# Side-chain changes in a minibinder for a molybdopterin synthase sulfur carrier subunit

The target is the molybdopterin synthase sulfur carrier subunit from Thermodesulfobacteriota.

Target sequence: MGLLFMALKVFLSSTLRKYYPGYESSAGIDFHLEEGTSVAALLRNLKIPQKWVKIVMVDGVNAAFDHPLEGNERVAFFPPVGGG

Starting binder sequence: DWQNARYEAPDLVQDADGDPGREIAAFVRSKSAAELRFNLRVARGLIEVYRADAGDPEGRRALRLARRLRRRIRRELRRRAAQ

Predicted starting complex, target first:
């Protein structure tokens, strides 16, 4: 049953890693969410302030904060340069 | 397969503590073609964003490093394809 479901993976760059203590870049963060949940909602669930996220990538492609997620993507958040 | 590749380009272009040219060279030399292709895609996205926001020195530096990374990955992939 669970073998066919792949979790969303979240990758944090640079200074954003402080919002997830114990972050391991080799594994990312496994996260489960309902299909259609937006990137902005994902950030709220992770307690990452949206103002500190400059770039969002979904499967290596730039995406907007209102982008709806399917729940199996590799999502990455990048901070503004100069913040750390 | 790139589905398991890691987002490595951001660290290569944003973290300034080491010698970024050396780190880029080591990355390009050591990674699989799939990892290189994924991070080429990421580097292109970084260029797109940083080009629009190159108003300060750190943004301009990140843009230069992202372009360098793109160029080095493309060169290496071409070299491997000619082998």
């Amino acid at each position: 049953m669970g073998l066919l479901f792949m979790a969303l993976k979240v990758f944090l760059s640079s200074t954003l890693r402080k919002y997830y203590p114990g972050y391991e870049s080799s594994a990312g963060i496994d996260f489960h969410l309902e299909e259609g949940t937006s990137v902005a909602a994902l950030l709220r669930n992770l307690k990452i302030p949206q103002k500190w996220v400059k770039i969002v990538m979904v499967d290596g492609v730039n995406a907007a904060f209102d982008h709806p997620l399917e729940g199996n993507e590799r999502v990455a958040f990048f901070p503004p340069v100069g913040g750390g | 397969d790139w589905q398991n590749a890691r987002y490595e380009a951001p660290d290569l272009v944003q973290d300034a503590d080491g010698d970024p040219g050396r780190e880029i060279a080591a990355f390009v030399r050591s990674k699989s073609a799939a990892e290189l292709r994924f991070n080429l895609r990421v580097a292109r996205g970084l260029i797109e964003v940083y080009r629009a926001d190159a108003g300060d020195p750190e943004g301009r530096r990140a843009l230069r490093l992202a372009r360098r990374l793109r160029r080095r990955i493309r060169r290496e992939l071409r070299r491997r394809a000619a082998q």

All structures and binding effects here are predicted by computation, and none is measured by experiment.

## Variant 1

The starting binder, the first incumbent, is mutated from R to Q at position 41 and E to K at position 58. Predicted binding is reduced. On helix 3, Q41 keeps the arginine's hydrogen bond to the backbone of target D59, while K58 on helix 4 still meets target V81 and G82. Binder L46 loses contact with target F78, but the largely preserved contacts offer little explanation.

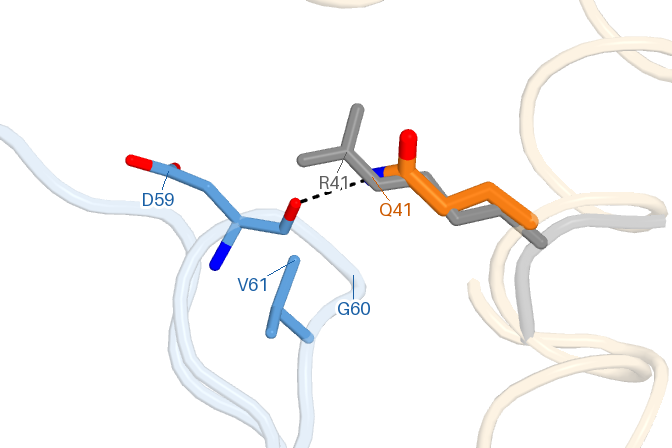
R to Q at position 41 near target D59, G60 and V61, with the old side chain gray, the new one orange and target residues blue. Throughout, dashed lines are the polar contacts of just the one model drawn; the description keeps to bonds found in a majority of the models.

## Variant 2

Two helix 1 mutations, Y to W at position 7 and P to M at position 10, give a predicted loss. Y7 lies against target F11, M57, A76 and F78 and hydrogen-bonds to the backbone of target D59, G60 and R74. Tryptophan keeps most of the nonpolar contact but, lacking the hydroxyl, loses those bonds, a plausible cost. M10 adds contact with target S13.

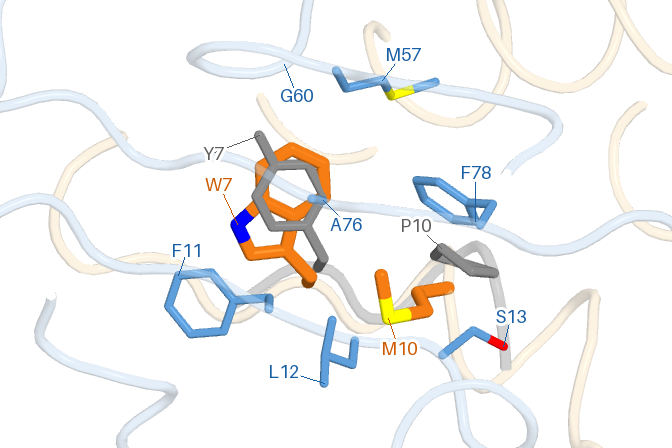
Y to W at position 7 and P to M at position 10, with target F11, S13, M57 and F78.

## Variant 3

Changing P to A at position 10 and E to Q at position 48 greatly improves predicted binding. A10 still touches target F78, and Q48 on helix 3 retains the hydrogen bond to target N62. Elsewhere, binder R6 gains contact with target F11 and binder Q14 with F78, while binder R41 leaves target G60. Alanine may let helix 1 settle more closely, although the charge removed at position 48 could also matter. This variant becomes the incumbent.

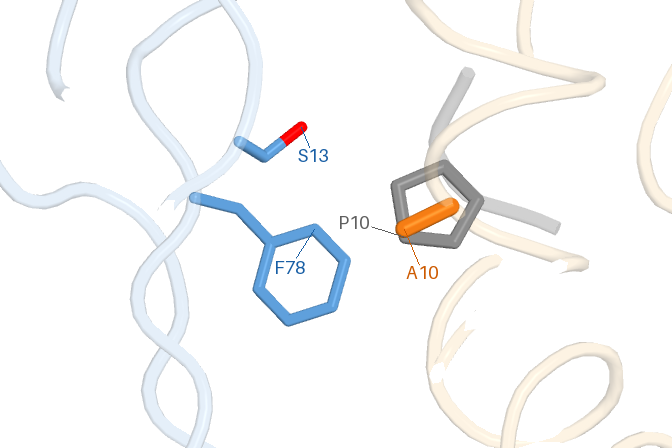
P to A at position 10, beside target S13 and F78.

## Variant 4

The calculation strongly disfavors F to R at position 38 together with E to D at position 58. In the incumbent, F38 on helix 3 covers target D59 and G60, and E58 reaches target V81 and G82. The variant cannot be placed reliably on the target, so the separate costs of replacing the ring and shortening the acid are unknown.

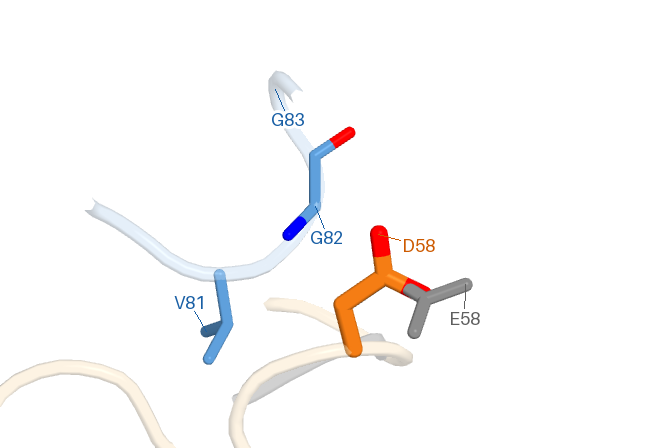
E to D at position 58, laid onto the incumbent's pose near target V81, G82 and G83.

## Variant 5

With A to G at position 10 and V to I at position 42, predicted binding is essentially unchanged. G10 only grazes target F78, which binder Y7 now contacts. I42 on helix 3 rests against target M57 as valine does. Both mutations may be tolerated, or their effects may cancel. The incumbent stays.

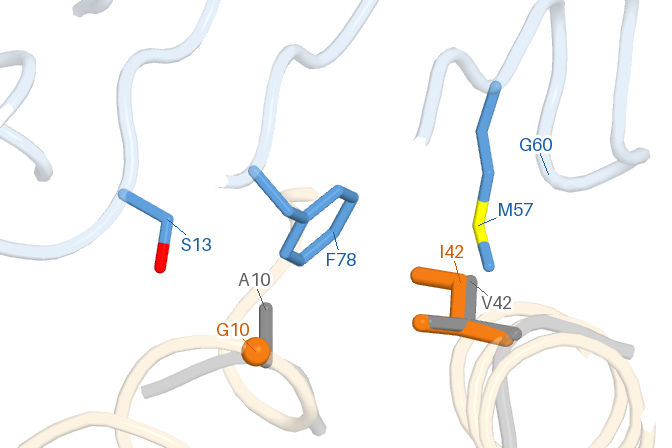
V to I at position 42 and A to G at position 10, with target S13, M57, G60 and F78.

## Variant 6

Mutating A to L at position 5 and G to Q at position 45 is computed to be unfavorable. L5, in the N-terminal loop, preserves the backbone hydrogen bond to target R74. On helix 3, G45 bonds to target N62 through its backbone; Q45 bonds to the N62 backbone and adds contact with target M57 and V61. Binder Q48 loses its own bond to N62, perhaps displaced by the new side chain.

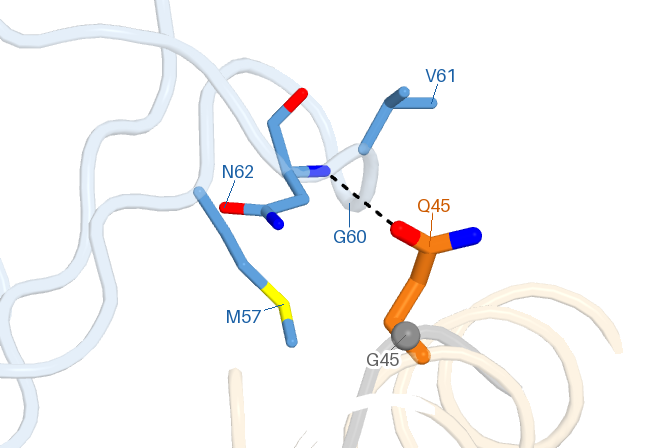
G to Q at position 45, among target M57, G60, V61 and N62.

## Variant 7

A large predicted loss follows from A to I at position 10 and F to Y at position 38. The model yields no dependable binding arrangement. Branched isoleucine may crowd the spot where alanine meets target F78, or the added hydroxyl may fit poorly beside target D59 and G60.

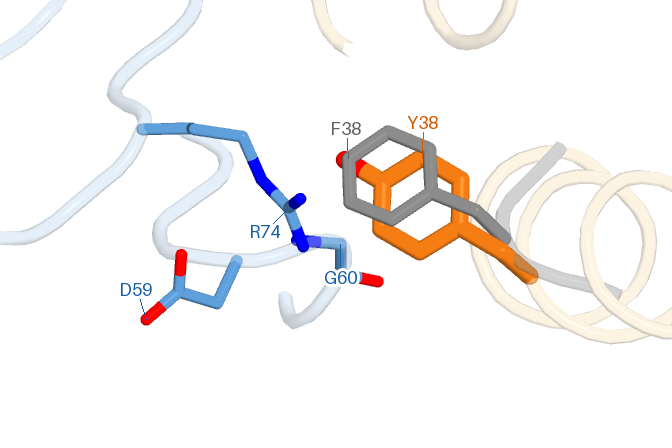
F to Y at position 38, with target D59, G60 and R74.

## Variant 8

Replacing Q with N at position 3 and Y with L at position 7 sharply reduces predicted binding. The modelled complex is too uncertain to interpret. Loop residue Q3 bonds to target R74 through its backbone, which asparagine could also do. Leucine, however, supplies neither the ring nor the hydroxyl of Y7, making it the likelier cause.

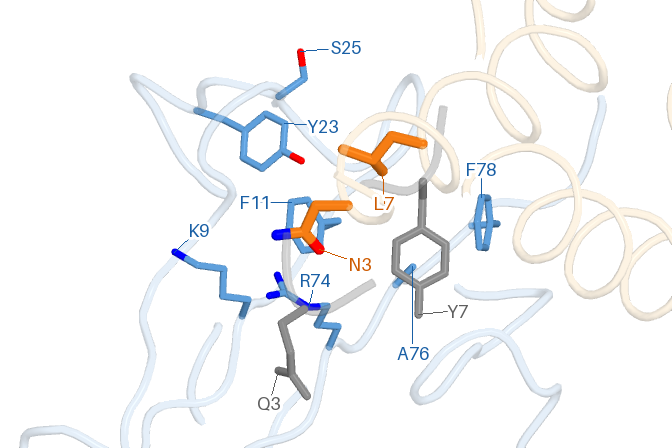
Y to L at position 7 and Q to N at position 3, with target F11, R74, A76 and F78.

## Variant 9

The pair Q to E at position 3 and Y to M at position 7 is strongly disfavored by the calculation. Again, no trustworthy pose emerges. Glutamate could in principle pair with target R74, but flexible methionine cannot reproduce tyrosine's flat surface or its hydroxyl bonds. This suggests that hydrophobicity alone is insufficient at position 7.

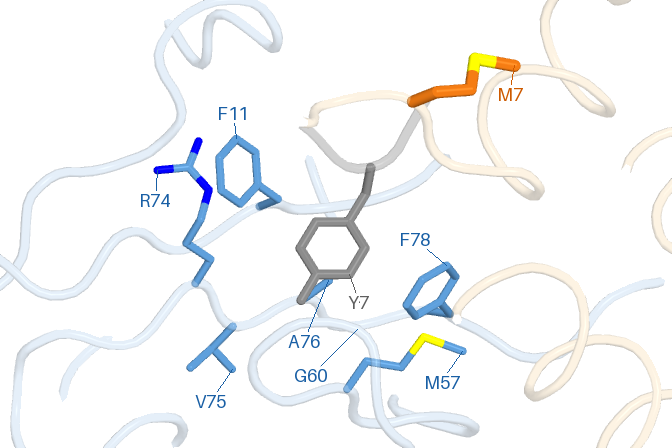
Y to M at position 7, laid onto the incumbent's pose among target F11, M57, G60, R74 and A76.

## Variant 10

Predicted binding falls steeply with A to I at position 10 and E to L at position 58. I10 extends alanine's contact with target F78 to F11, L12 and S13, yet binder Q14 loses F78. L58 keeps target G82 but gives up V81. Both variants containing I10 fare badly, which suggests that its extra contacts reflect crowding, though neither tests it alone.

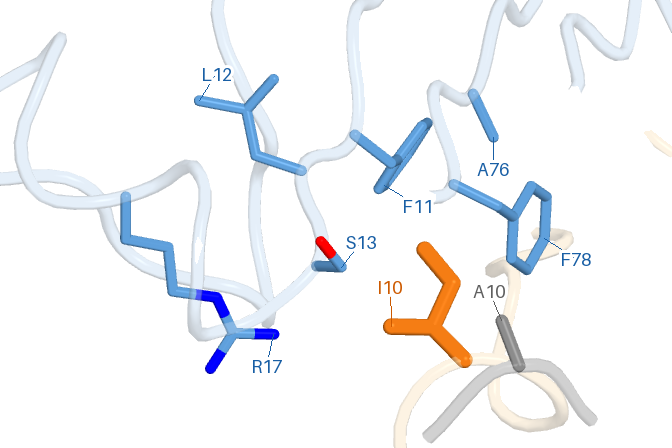
A to I at position 10, against target F11, L12, S13 and F78.

## Variant 11

The mutations Q to N at position 14 and D to N at position 53 reduce predicted binding. On helix 1, Q14 hydrogen-bonds to target S13 and touches F78, whereas the shorter asparagine scarcely reaches either. On helix 3, neutral N53 forfeits the salt bridge to target K54. A new bond from binder E58 to the backbone of target G82 apparently does not compensate.

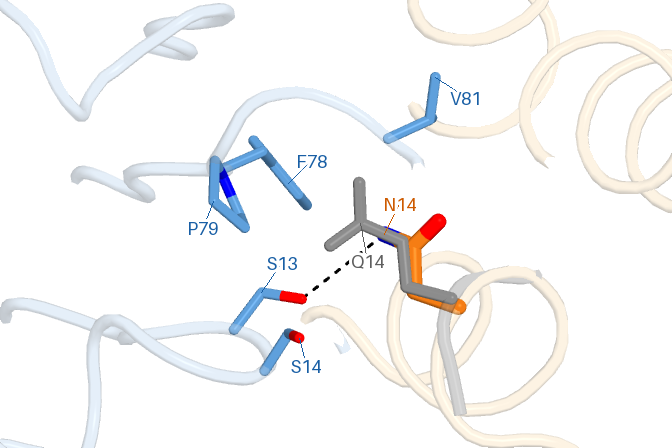
Q to N at position 14, near target S13, F78 and V81.

## Variant 12

Introducing A to Q at position 5 and D to W at position 11 produces a large predicted loss. W11 on helix 1 spreads over target F11, L12, S13 and F78 but sacrifices the aspartate's salt bridge to target R17. Q5 touches target R74, while the backbone bonds from binder positions 3 and 5 to R74 disappear. Added nonpolar surface seems a poor exchange for these polar interactions.

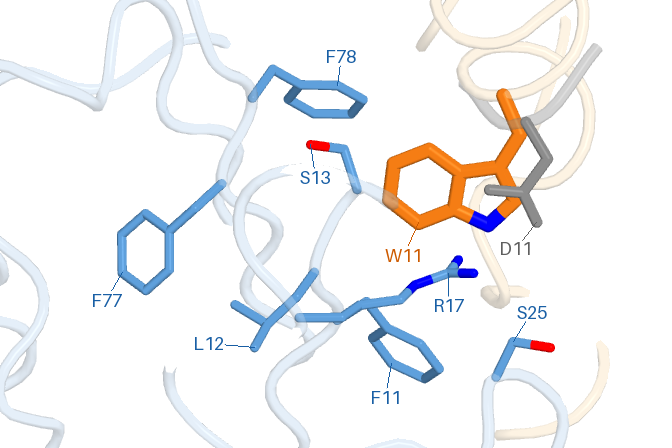
D to W at position 11, with target F11, L12, S13, R17 and F78.

## Variant 13

Combining N to Q at position 4 with F to R at position 38 is computed to be highly unfavorable. The binder's position on the target is left unresolved. Loop residue N4 has only marginal contact with target R74, so suspicion falls on R38, which is shared with variant 4. The surface at target D59 and G60 may suit a nonpolar ring despite the aspartate's charge.

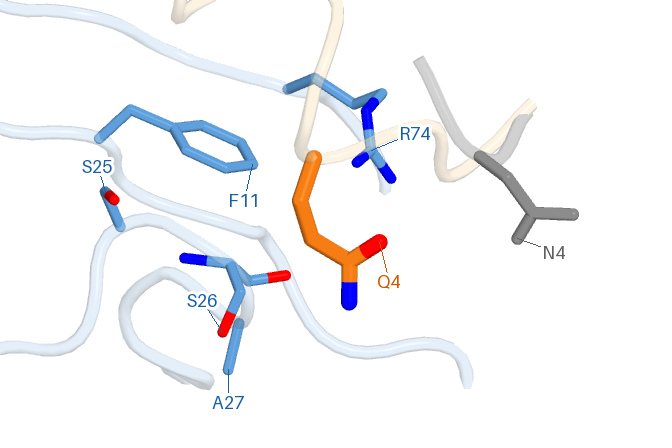
N to Q at position 4, laid onto the incumbent's pose near target F11, S26 and R74.

## Variant 14

On helix 3, V to T at position 42 and Y to L at position 50 greatly reduce predicted binding. Polar T42 touches target G60 instead of M57. L50 loses the tyrosine's contact with target I55 and only brushes V81. Binder L46 also leaves target F78, and binder Q48 loses its bond to target N62. The hydrophobic face of the helix appears less well seated.

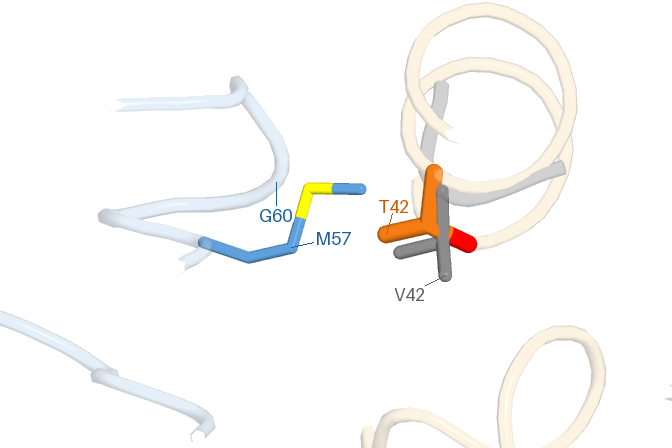
V to T at position 42, beside target M57 and G60.

## Variant 15

The calculation assigns a large loss to Q to D at position 3 with L to A at position 46. D3 forms a salt bridge to target R74 in place of a backbone bond, and binder A5 loses its bond to R74. On helix 3, L46 lies against target M57 and F78, but alanine makes only faint contacts. The new charge pair probably cannot offset this gap in the nonpolar packing.

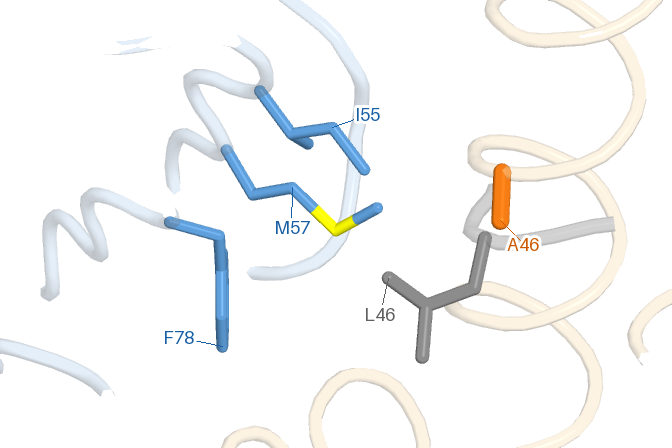
L to A at position 46, with target I55, M57 and F78.

## Variant 16

Changing D to N at both positions 11 and 53 markedly reduces predicted binding. N11 keeps a hydrogen bond to target R17 in place of the salt bridge, and N53 is left with little contact with target K54. Binder Q14 also loses target F78. Because asparagine is close to aspartate in shape, the result points to the value of negative charge.

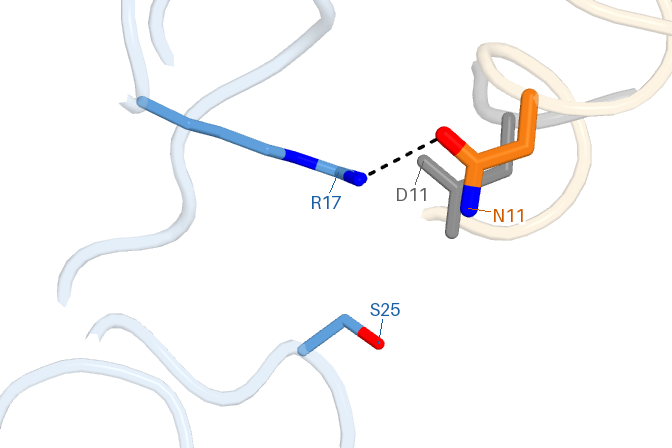
D to N at position 11, near target R17 and S25.

## Variant 17

With A to N at position 5 and G to Y at position 59, predicted binding is improved. Binder G59 on helix 4 hardly reaches target V81, whereas Y59 lies against target K54, P80 and V81 and hydrogen-bonds to the V81 backbone. N5 touches target R74, but the backbone bonds from binder positions 3 and 5 are lost. The tyrosine is the likelier source of the gain, although it is not tested alone. Both mutations enter the new incumbent.

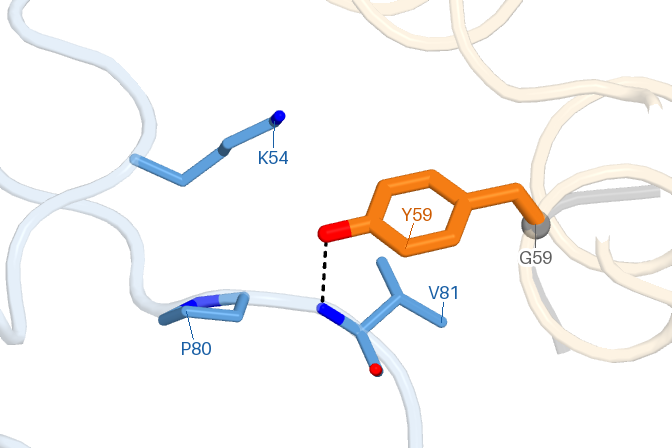
G to Y at position 59, against target K54, P80 and V81.

## Variant 18

The substitutions L to Y at position 46 and Q to F at position 48 are heavily disfavored by the calculation. Y46 keeps target F78 but loses M57, and F48 cannot form the glutamine's hydrogen bond to target N62. Binder G45 also loses its bond to N62, and binder Y59 leaves target K54. The rings may shift helix 3, outweighing a new bond between binder D15 and target S14.

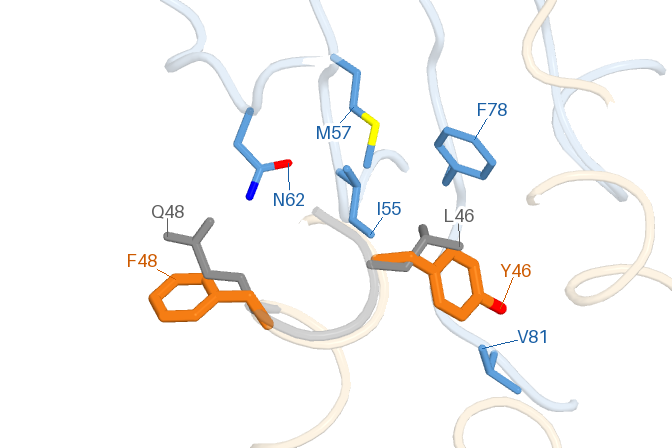
L to Y at position 46 and Q to F at position 48, with target I55, M57, N62 and F78.

## Variant 19

Mutating Y to E at positions 7 and 50 brings a large predicted loss. No credible complex is obtained. In the incumbent, Y7 lies against target F11, M57 and A76, and Y50 against target I55 and V81. Burying carboxylates on these nonpolar surfaces would be expected to be costly.

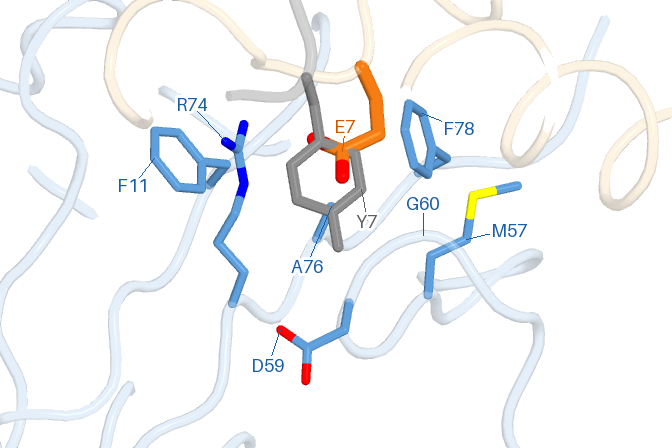
Y to E at position 7, with target F11, M57, R74, A76 and F78.

## What this target wants from a binder

The best design is variant 17, which carries N5, A10, Q48 and Y59. Its interface is modelled with confidence, and its predicted binding is greatly improved over the start.

Final binder sequence: DWQNNRYEAADLVQDADGDPGREIAAFVRSKSAAELRFNLRVARGLIQVYRADAGDPEYRRALRLARRLRRRIRRELRRRAAQ

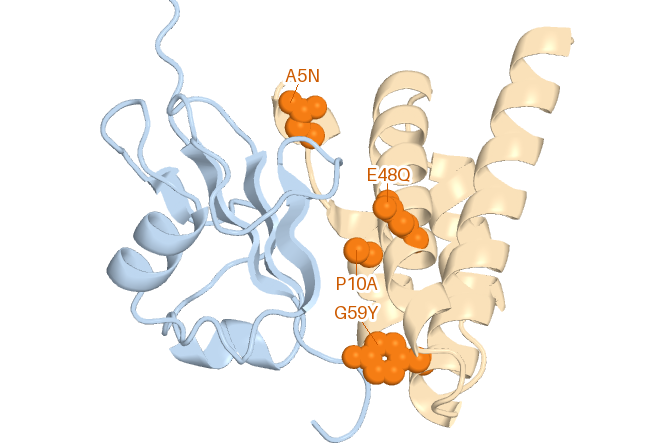
The final complex, with the target pale blue, the binder pale orange and side chains that differ from the start as orange spheres.

Because the mutations come in pairs, preferences at single positions are inferences. The predictions favor tyrosine at binder position 7, where it combines nonpolar contact with hydrogen bonds to the target backbone. They also favor a hydrophobic face on helix 3: F38 over target D59 and G60, valine or isoleucine at 42 against target M57, L46 against target M57 and F78, and Y50 against target I55 and V81. Small residues appear to suit positions 10 and 45, while position 59 has room for a tyrosine reaching target P80 and V81.

Among polar residues, the predictions favor binder D11 and D53 opposite target R17 and K54, glutamine at 14 reaching target F78, and glutamine at 48 bonding to target N62. They disfavor variants that replace Y7 or F38, put bulk at position 10, shrink or enlarge L46, or neutralize the salt bridges, even when new contacts appear in exchange.